Designing a minibinder against a DUF523 domain-containing protein

The target was a DUF523 domain-containing protein from a Candidatus Bathyarchaeota archaeon.

Target sequence: MKPKVVISKCIEFDHSRWDGRIVSSEFVKRLNAYVDFEHVCPEVEIGLGVPRNPIRIVSTDGKLRLMQLTTDLDVTDKILSFTRSFLDSLPEVDGFILKSRSPTCAIKDAKVYLSKDQDVLRISKGPGFFGHTVLERFPLLAIEDEERLWNPRVGEDFMTKIFALAHSRKTKASDSSD

Starting binder sequence: QEESEEEEEEKRALREEIYWLVLELMMKYRDDPAMQEKFLIIMKAAKKMSLEDLKEVLEGLKGGNYEEVIDKYSKKYQ

Computed backbone of the complex, before any changes:
């Protein structure tokens, strides 16, 4: 009956390098005893490596592209292709915990820029390319980011939802003769 | 409206303990669907519980008499 939750791999990595103000990282560490986590890092999976040049979301004529700084590479199609393949191959899962502000993983707060080369110019915030696809495909699952989970009420709601979904999945698999 | 800020903070602390204890019990009873459903009712209702109810639920969960407490409060908040 363990819920299955996909988590951005960098959440654990970020917490190991930065003693932070991020309370939601302590929430994830504790939740790990009760949940089956599957880690994902779209940027590593498409071969950007560690370390790597940063990427950002750039808006040109209303079109959003994922651009790697300094190399001028457009990695949008690689990220989208990985995302489709990864999500198509997932078993049934109950939720997602995705890294806030990531141009790939964020669910709401990735920065959108007018230029890949200017750090101070941005026009909006929105989901990253992986996060956006998750929101589109799985509107009924529990989907959060580590920063929102710092709020105890959000954490309580997330826990309740993933366990309810996991329970429903198990009972429907055994009782779906109705 | 009728609850002080201190009471709300106490309720949050009690709910946190309840959630983690319930998760541990759900693992223990992972093969008992009826108990799983009762635990889920408690988790869903915890935000609506009075301070008195939260205290009784937590005490019952800690004391090992959780079947009686879970039955009572899952019915009350169902």
């Amino acid at each position: 009956m363990k819920p299955k939750v996909v988590i951005s791999k960098c959440i654990e990595f970020d917490h190991s390098r930065w003693d932070g103000r991020i309370v939601s990282s302590e929430f994830v560490k504790r939740l790990n005893a009760y949940v089956d986590f599957e880690h994902v890092c779209p940027e590593v999976e498409i071969g950007l490596g560690v370390p790597r040049n940063p990427i950002r979301i750039v808006s040109t004529d209303g079109k959003l592209r994922l651009m790697q700084l300094t190399t001028d590479l457009d990695v949008t199609d690689k990220i989208l292709s990985f995302t489709r393949s990864f999500l198509d191959s997932l078993p049934e899962v109950d939720g997602f915990i995705l890294k806030s502000r990531s141009p790939t993983c964020a669910i709401k707060d990735a920065k959108v820029y007018l230029s890949k080369d200017q750090d101070v110019l941005r026009i909006s915030k929105g989901p990253g390319f992986f996060g956006h696809t998750v929101l589109e495909r799985f509107p009924l699952l529990a989907i959060e980011d580590e920063e929102r989970l710092w709020n105890p009420r959000v954490g309580e709601d997330f826990m309740t939802k993933i366990f309810a979904l996991a329970h429903s999945r198990k009972t429907k698999a055994s009782d779906s003769s109705d | 409206q009728e609850e002080s800020e201190e009471e709300e903070e106490e309720k949050r602390a009690l709910r946190e303990e309840i959630y983690w204890l319930v998760l541990e019990l759900m693992m223990k009873y992972r093969d008992d669907p009826a108990m799983q459903e009762k635990f889920l009712i408690i988790m869903k209702a915890a935000k609506k519980m009075s301070l008195e109810d939260l205290k009784e639920v937590l005490e019952g969960l800690k004391g090992g008499n959780y079947e009686e407490v879970i039955d009572k409060y899952s019915k009350k908040y169902q």

All structures and outcomes described here were predicted by computation, not measured.

The first step, p.Met27Gln in the binder's first helix, gave a large predicted gain and became the template, the design on which further substitutions were made. Methionine had rested against target Lys2 and Tyr34, whereas glutamine kept only Tyr34. Meanwhile, binder Glu37 settled against target His167. A polar side chain may have suited this site better, or allowed the helices to seat differently.

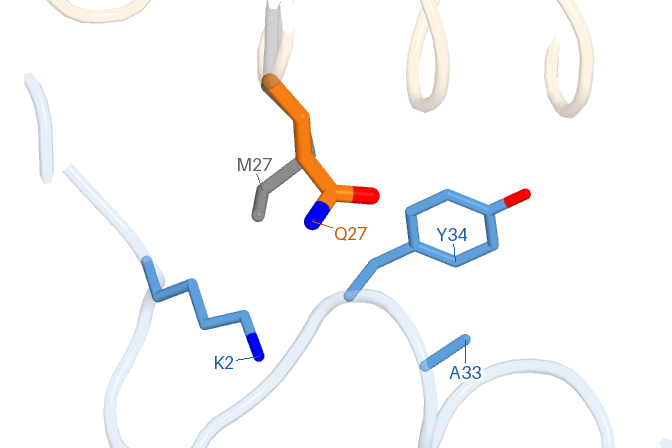
The p.Met27Gln substitution beside target Lys2, Ala33 and Tyr34, with the old side chain in gray, the new one in orange and target residues in blue. Each close-up shows one of several predicted models, with close polar atoms joined by dashes; a bond that most other predictions lack is treated as absent in the text.

Next, p.Glu37Ile in the second helix was predicted to diminish binding and was dropped. Glutamate had lain against target His167, which isoleucine hardly reached. A longer side chain able to accept hydrogen bonds probably made a better neighbor for histidine.

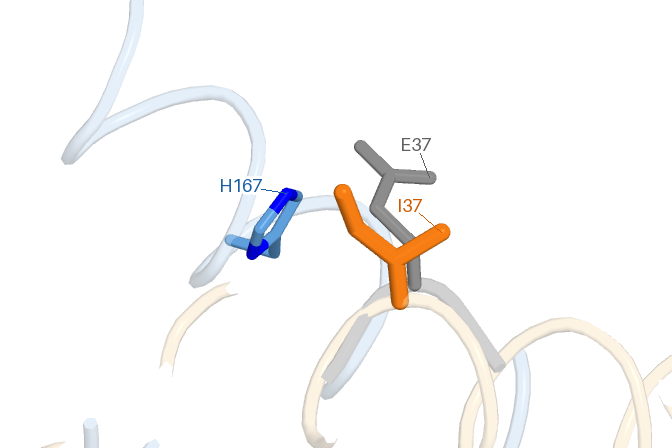
The p.Glu37Ile substitution with target His167.

With p.Lys47Leu, predicted affinity fell, so lysine stayed. It had formed a salt bridge with target Asp157, though close to the like charge of target Arg153. Leucine only packed against Arg153, an apparently poor exchange in this charged patch.

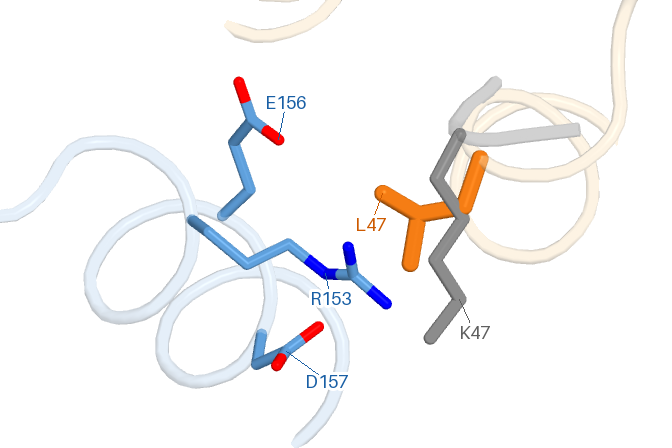
The p.Lys47Leu substitution with target Arg153, Glu156 and Asp157.

The pair p.Leu23Thr and p.Asp31Asn produced a large predicted loss and was discarded. Threonine still met target Tyr34 and Phe163, but offered these rings less nonpolar surface than leucine. In the binder's loop, asparagine reduced a salt bridge with target Lys170 to a hydrogen bond. Either change could have been responsible.

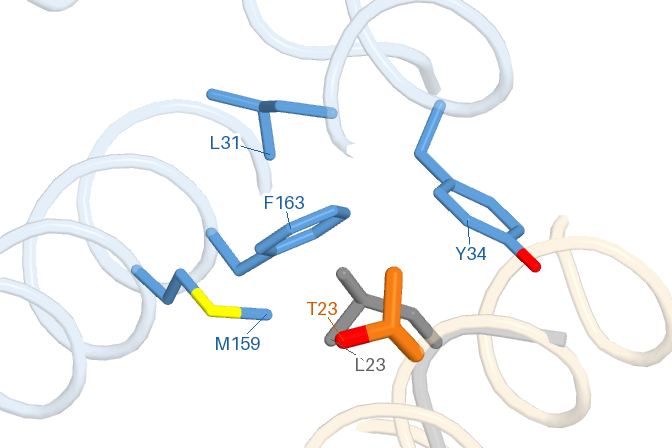
The p.Leu23Thr substitution with target Leu31, Tyr34, Met159 and Phe163.

The substitution p.Pro33Asp was predicted to boost binding and entered the template. Proline, early in the second helix, had only grazed target His167. Aspartate packed against it and formed a salt bridge with target Lys170, so closer fit and charge pairing were both possible explanations.

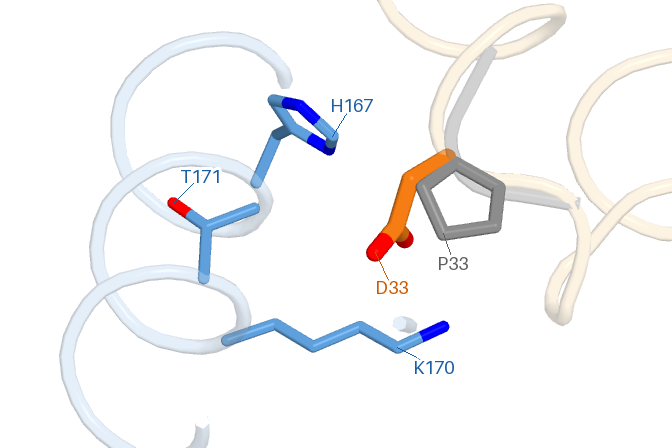
The p.Pro33Asp substitution with target His167, Lys170 and Thr171.

Together, p.Tyr19His and p.Arg30Glu left predicted affinity about level and were not adopted. Histidine preserved tyrosine's packing on target Glu156 and Met159 and added a hydrogen bond to target Thr160. Binder residue 30 bonded to target Lys170 through the backbone, which may explain why reversing its charge was tolerated. New contacts from binder Glu16, Glu24 and Gln27 brought no net benefit.

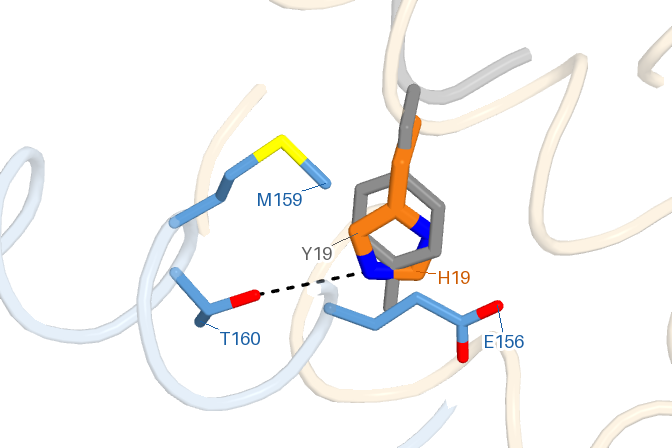
The p.Tyr19His substitution with target Glu156, Met159 and Thr160.

The step p.Arg15Tyr was far inferior by the score and was rejected. Arginine had packed against target Glu156 and formed a salt bridge with it, despite the nearby positive charge of target Arg153. With tyrosine, the binder could not be placed reliably. The bulky ring may have fitted badly, but there were no dependable contacts to confirm this.

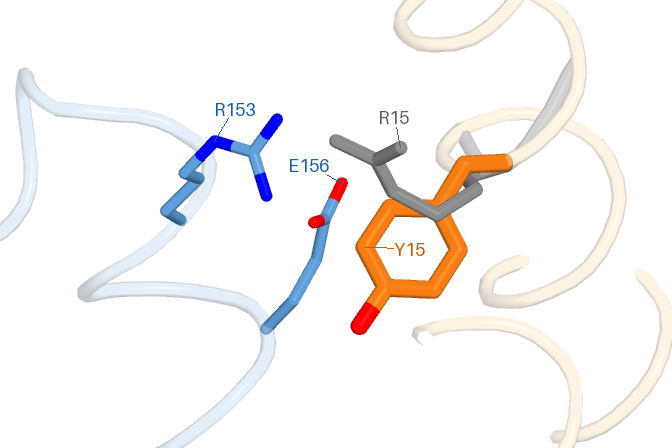
The p.Arg15Tyr substitution with target Arg153 and Glu156.

The change p.Asp33Asn was predicted to be harmless, though without benefit, and the template kept aspartate. Asparagine lost the salt bridge to target Lys170 but still lay against target His167. This suggested that the earlier gain owed more to that packing, or to removing proline, than to charge.

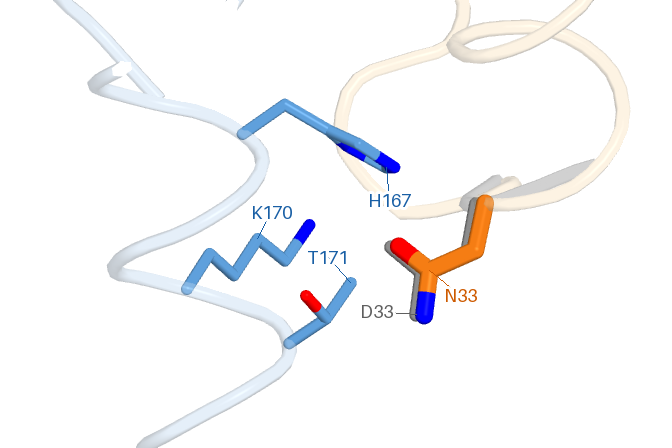
The p.Asp33Asn substitution with target His167, Lys170 and Thr171.

Predicted affinity fell sharply with p.Trp20Gln and p.Gln27Ile, and neither was kept. Tryptophan had spread across target Phe27, Arg30, Leu31, Tyr34 and Met159, while glutamine in its place only hydrogen-bonded to Tyr34. Isoleucine at binder position 27 maintained the packing on Tyr34. Uncovering the largely hydrophobic patch was the likelier cause, although the pairing prevented a firm conclusion.

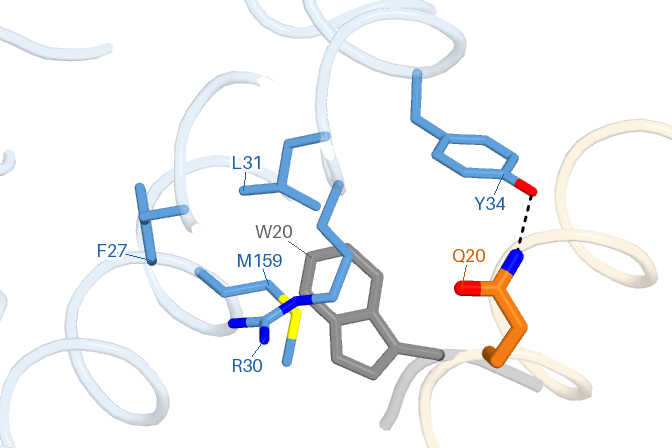
The p.Trp20Gln substitution with target Phe27, Arg30, Leu31, Tyr34 and Met159.

Combining p.Tyr19Gln with p.Met43Gln was predicted to be very harmful, and the template stood. Binder residue 19 kept target Met159 but lost Glu156, and residue 43 kept target Thr160 but lost Met159. Binder Gln27 also shifted from target Tyr34 to the backbone of Ala33. The polar amides probably covered the area around Met159 less well than a ring and a methionine had.

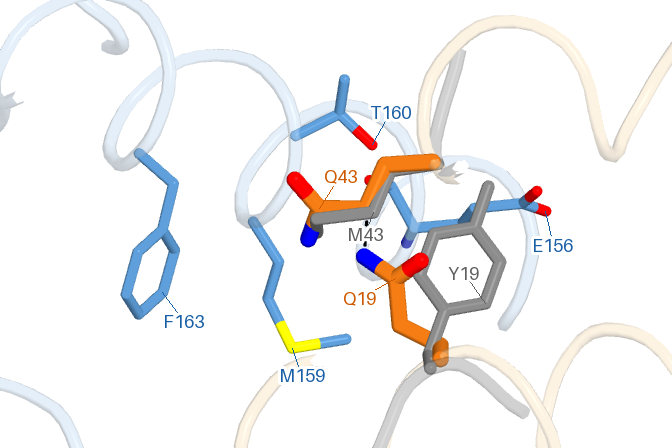
The p.Tyr19Gln and p.Met43Gln substitutions with target Glu156, Met159, Thr160 and Phe163.

A predicted loss followed p.Met26Tyr with p.Leu40Met, so both were set aside. Methionine 26 had touched target Phe163, but tyrosine instead packed and hydrogen-bonded with target His167. Methionine at position 40 retained leucine's contacts with target Phe163, Ala164 and His167. Elsewhere, binder Glu37 left His167 and binder Met43 left target Met159. New contacts from binder Tyr19 and Gln36 apparently did not repay the lost packing.

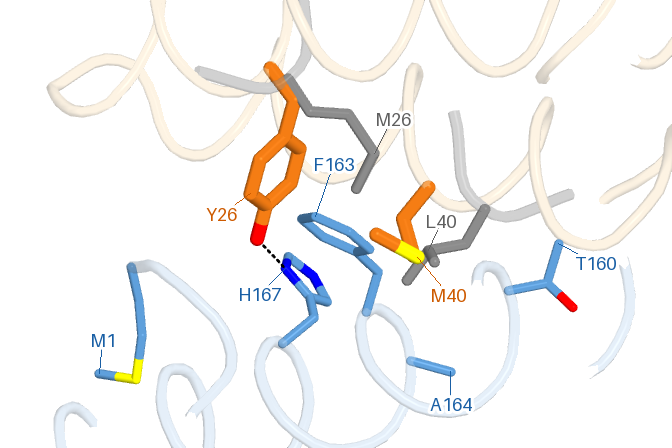
The p.Leu40Met and p.Met26Tyr substitutions with target Met1, Thr160, Phe163, Ala164 and His167.

The step p.Lys47Val made little predicted difference and was not carried forward. Valine kept lysine's packing on target Arg153 and gave up the salt bridge to target Asp157. That bridge therefore seemed dispensable, and its loss alone could not account for the leucine result on the earlier template. The contacts did not show why the two hydrophobic residues differed.

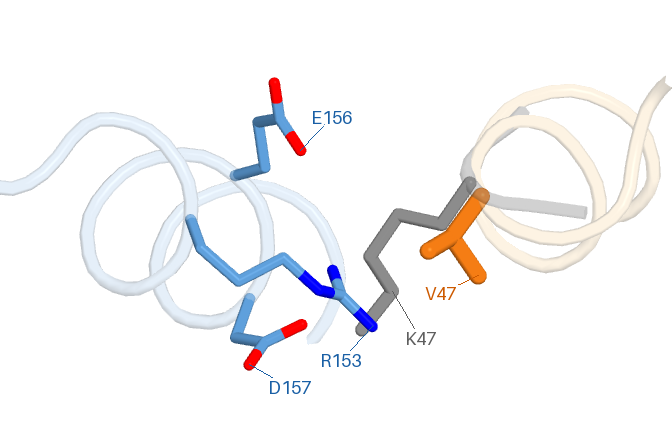
The p.Lys47Val substitution with target Arg153, Glu156 and Asp157.

The combination of p.Gln27Met and p.Leu40Ser was predicted to diminish binding greatly and was abandoned. No trustworthy binding arrangement emerged. The first substitution undid the opening step's gain, and the second put a small polar residue where leucine had covered target Phe163, Ala164 and His167. Both plausibly contributed.

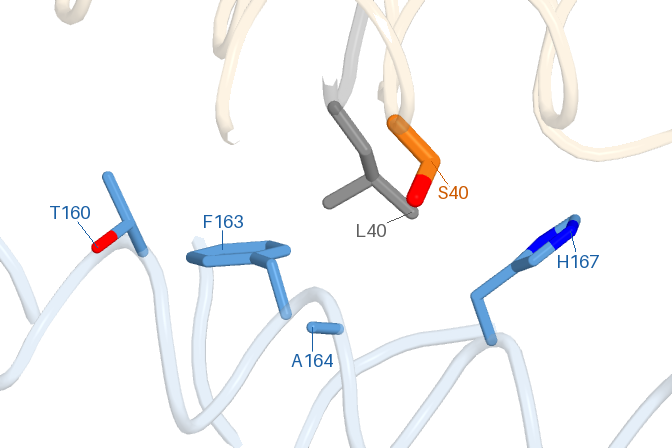
The p.Leu40Ser substitution with target Thr160, Phe163, Ala164 and His167.

The design with p.Tyr19Phe and p.Lys47Arg was superior by the score and became the template. Phenylalanine packed on target Glu156 and Met159 as tyrosine had. Arginine kept the link to target Asp157 and added a salt bridge to Glu156 and a hydrogen bond to the backbone of target Arg153, despite their like charges. Its broad guanidinium group offered a plausible explanation, but neither substitution was tested alone.

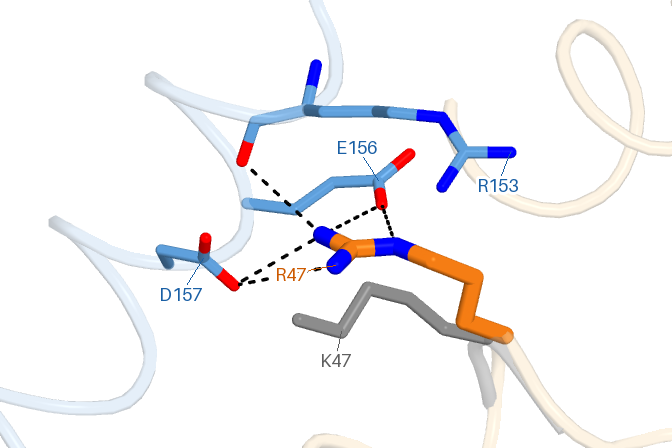
The p.Lys47Arg substitution with target Arg153, Glu156 and Asp157.

Predicted affinity held steady with p.Arg15Ile, and arginine was retained. Isoleucine scarcely touched target Glu156, but binder Arg12 moved from target Pro152 to form a replacement salt bridge with Glu156. This compensation, perhaps aided by binder Arg47 in the newer template, may explain why isoleucine was tolerated when tyrosine had not been.

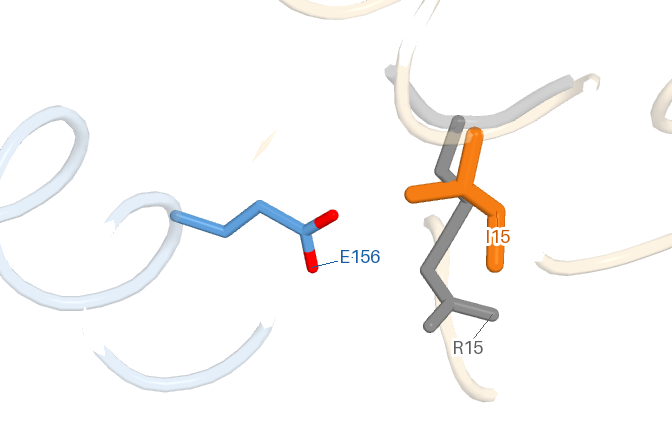
The p.Arg15Ile substitution with target Glu156.

The loop substitutions p.Arg30Asn and p.Asp31Tyr were neutral by the score and were left out. The backbone hydrogen bond from binder residue 30 to target Lys170 survived again. Binder Asp31 by then only brushed Lys170, and tyrosine found no lasting partner, so these side chains seemed to contribute little.

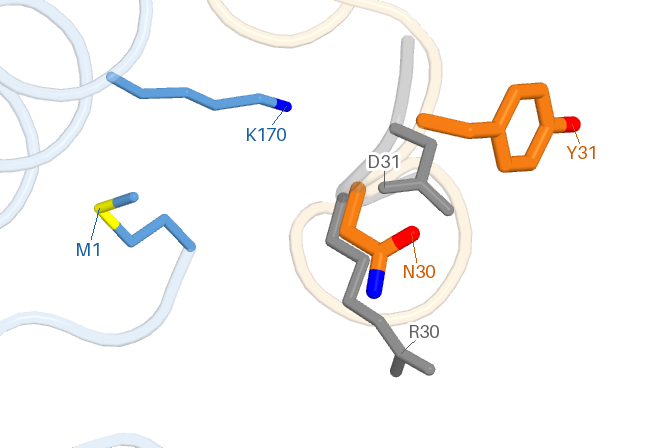
The p.Arg30Asn and p.Asp31Tyr substitutions with target Met1 and Lys170.

The pair p.Arg12Met and p.Leu23Phe brought a steep predicted loss and was not kept. Both retained their partners: target Pro152 for residue 12, and target Tyr34, Met159 and Phe163 for residue 23. However, binder Asp33 lost its packing on target His167, and binder Arg47 its hydrogen bond to the target Arg153 backbone. The larger ring may have pried the interface apart, though a cost from removing Arg12 could not be excluded.

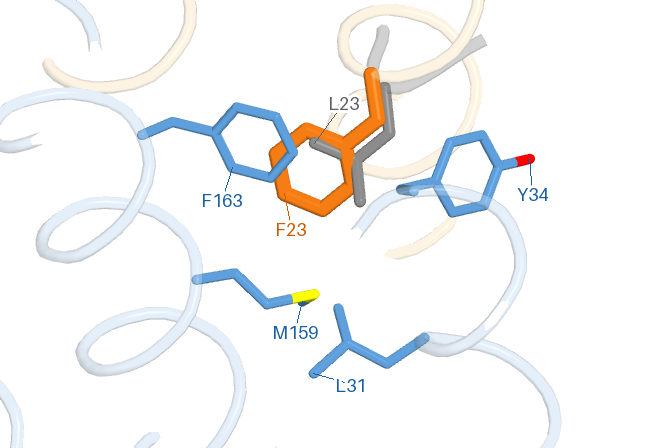
The p.Leu23Phe substitution with target Leu31, Tyr34, Met159 and Phe163.

The best design overall carried p.Tyr19Phe, p.Met27Gln, p.Pro33Asp and p.Lys47Arg. It was far superior to the start by the score, and its interface was modelled with confidence.

Final binder sequence: QEESEEEEEEKRALREEIFWLVLELMQKYRDDDAMQEKFLIIMKAARKMSLEDLKEVLEGLKGGNYEEVIDKYSKKYQ

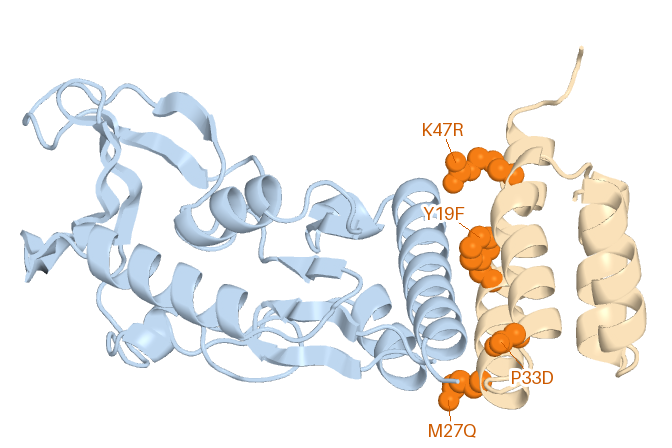
The final complex, with the target in pale blue, the binder in pale orange and side chains that differ from the start as orange spheres.

The predictions favored a closely fitted hydrophobic center. Binder Trp20 covered the patch around target Phe27, Leu31 and Tyr34, while binder Leu23, Met26, Leu40 and Met43 and a ring at position 19 covered the surface around target Met159 and Phe163. Because these positions were changed only in pairs, their individual importance remained an inference.

Around that center, the predictions favored polar side chains: glutamine at binder position 27 beside target Tyr34, and aspartate or asparagine at 33 and glutamate at 37 against target His167. Target Glu156 and Asp157 were well served by binder arginines at 15 and 47, although individual salt bridges could be spared, and loop positions 30 and 31 appeared permissive. The predictions argued against methionine at 27, proline at 33, isoleucine at 37, leucine at 47 and tyrosine at 15 and, less certainly, against small or polar aliphatic replacements in the center and larger rings at 23 or 26.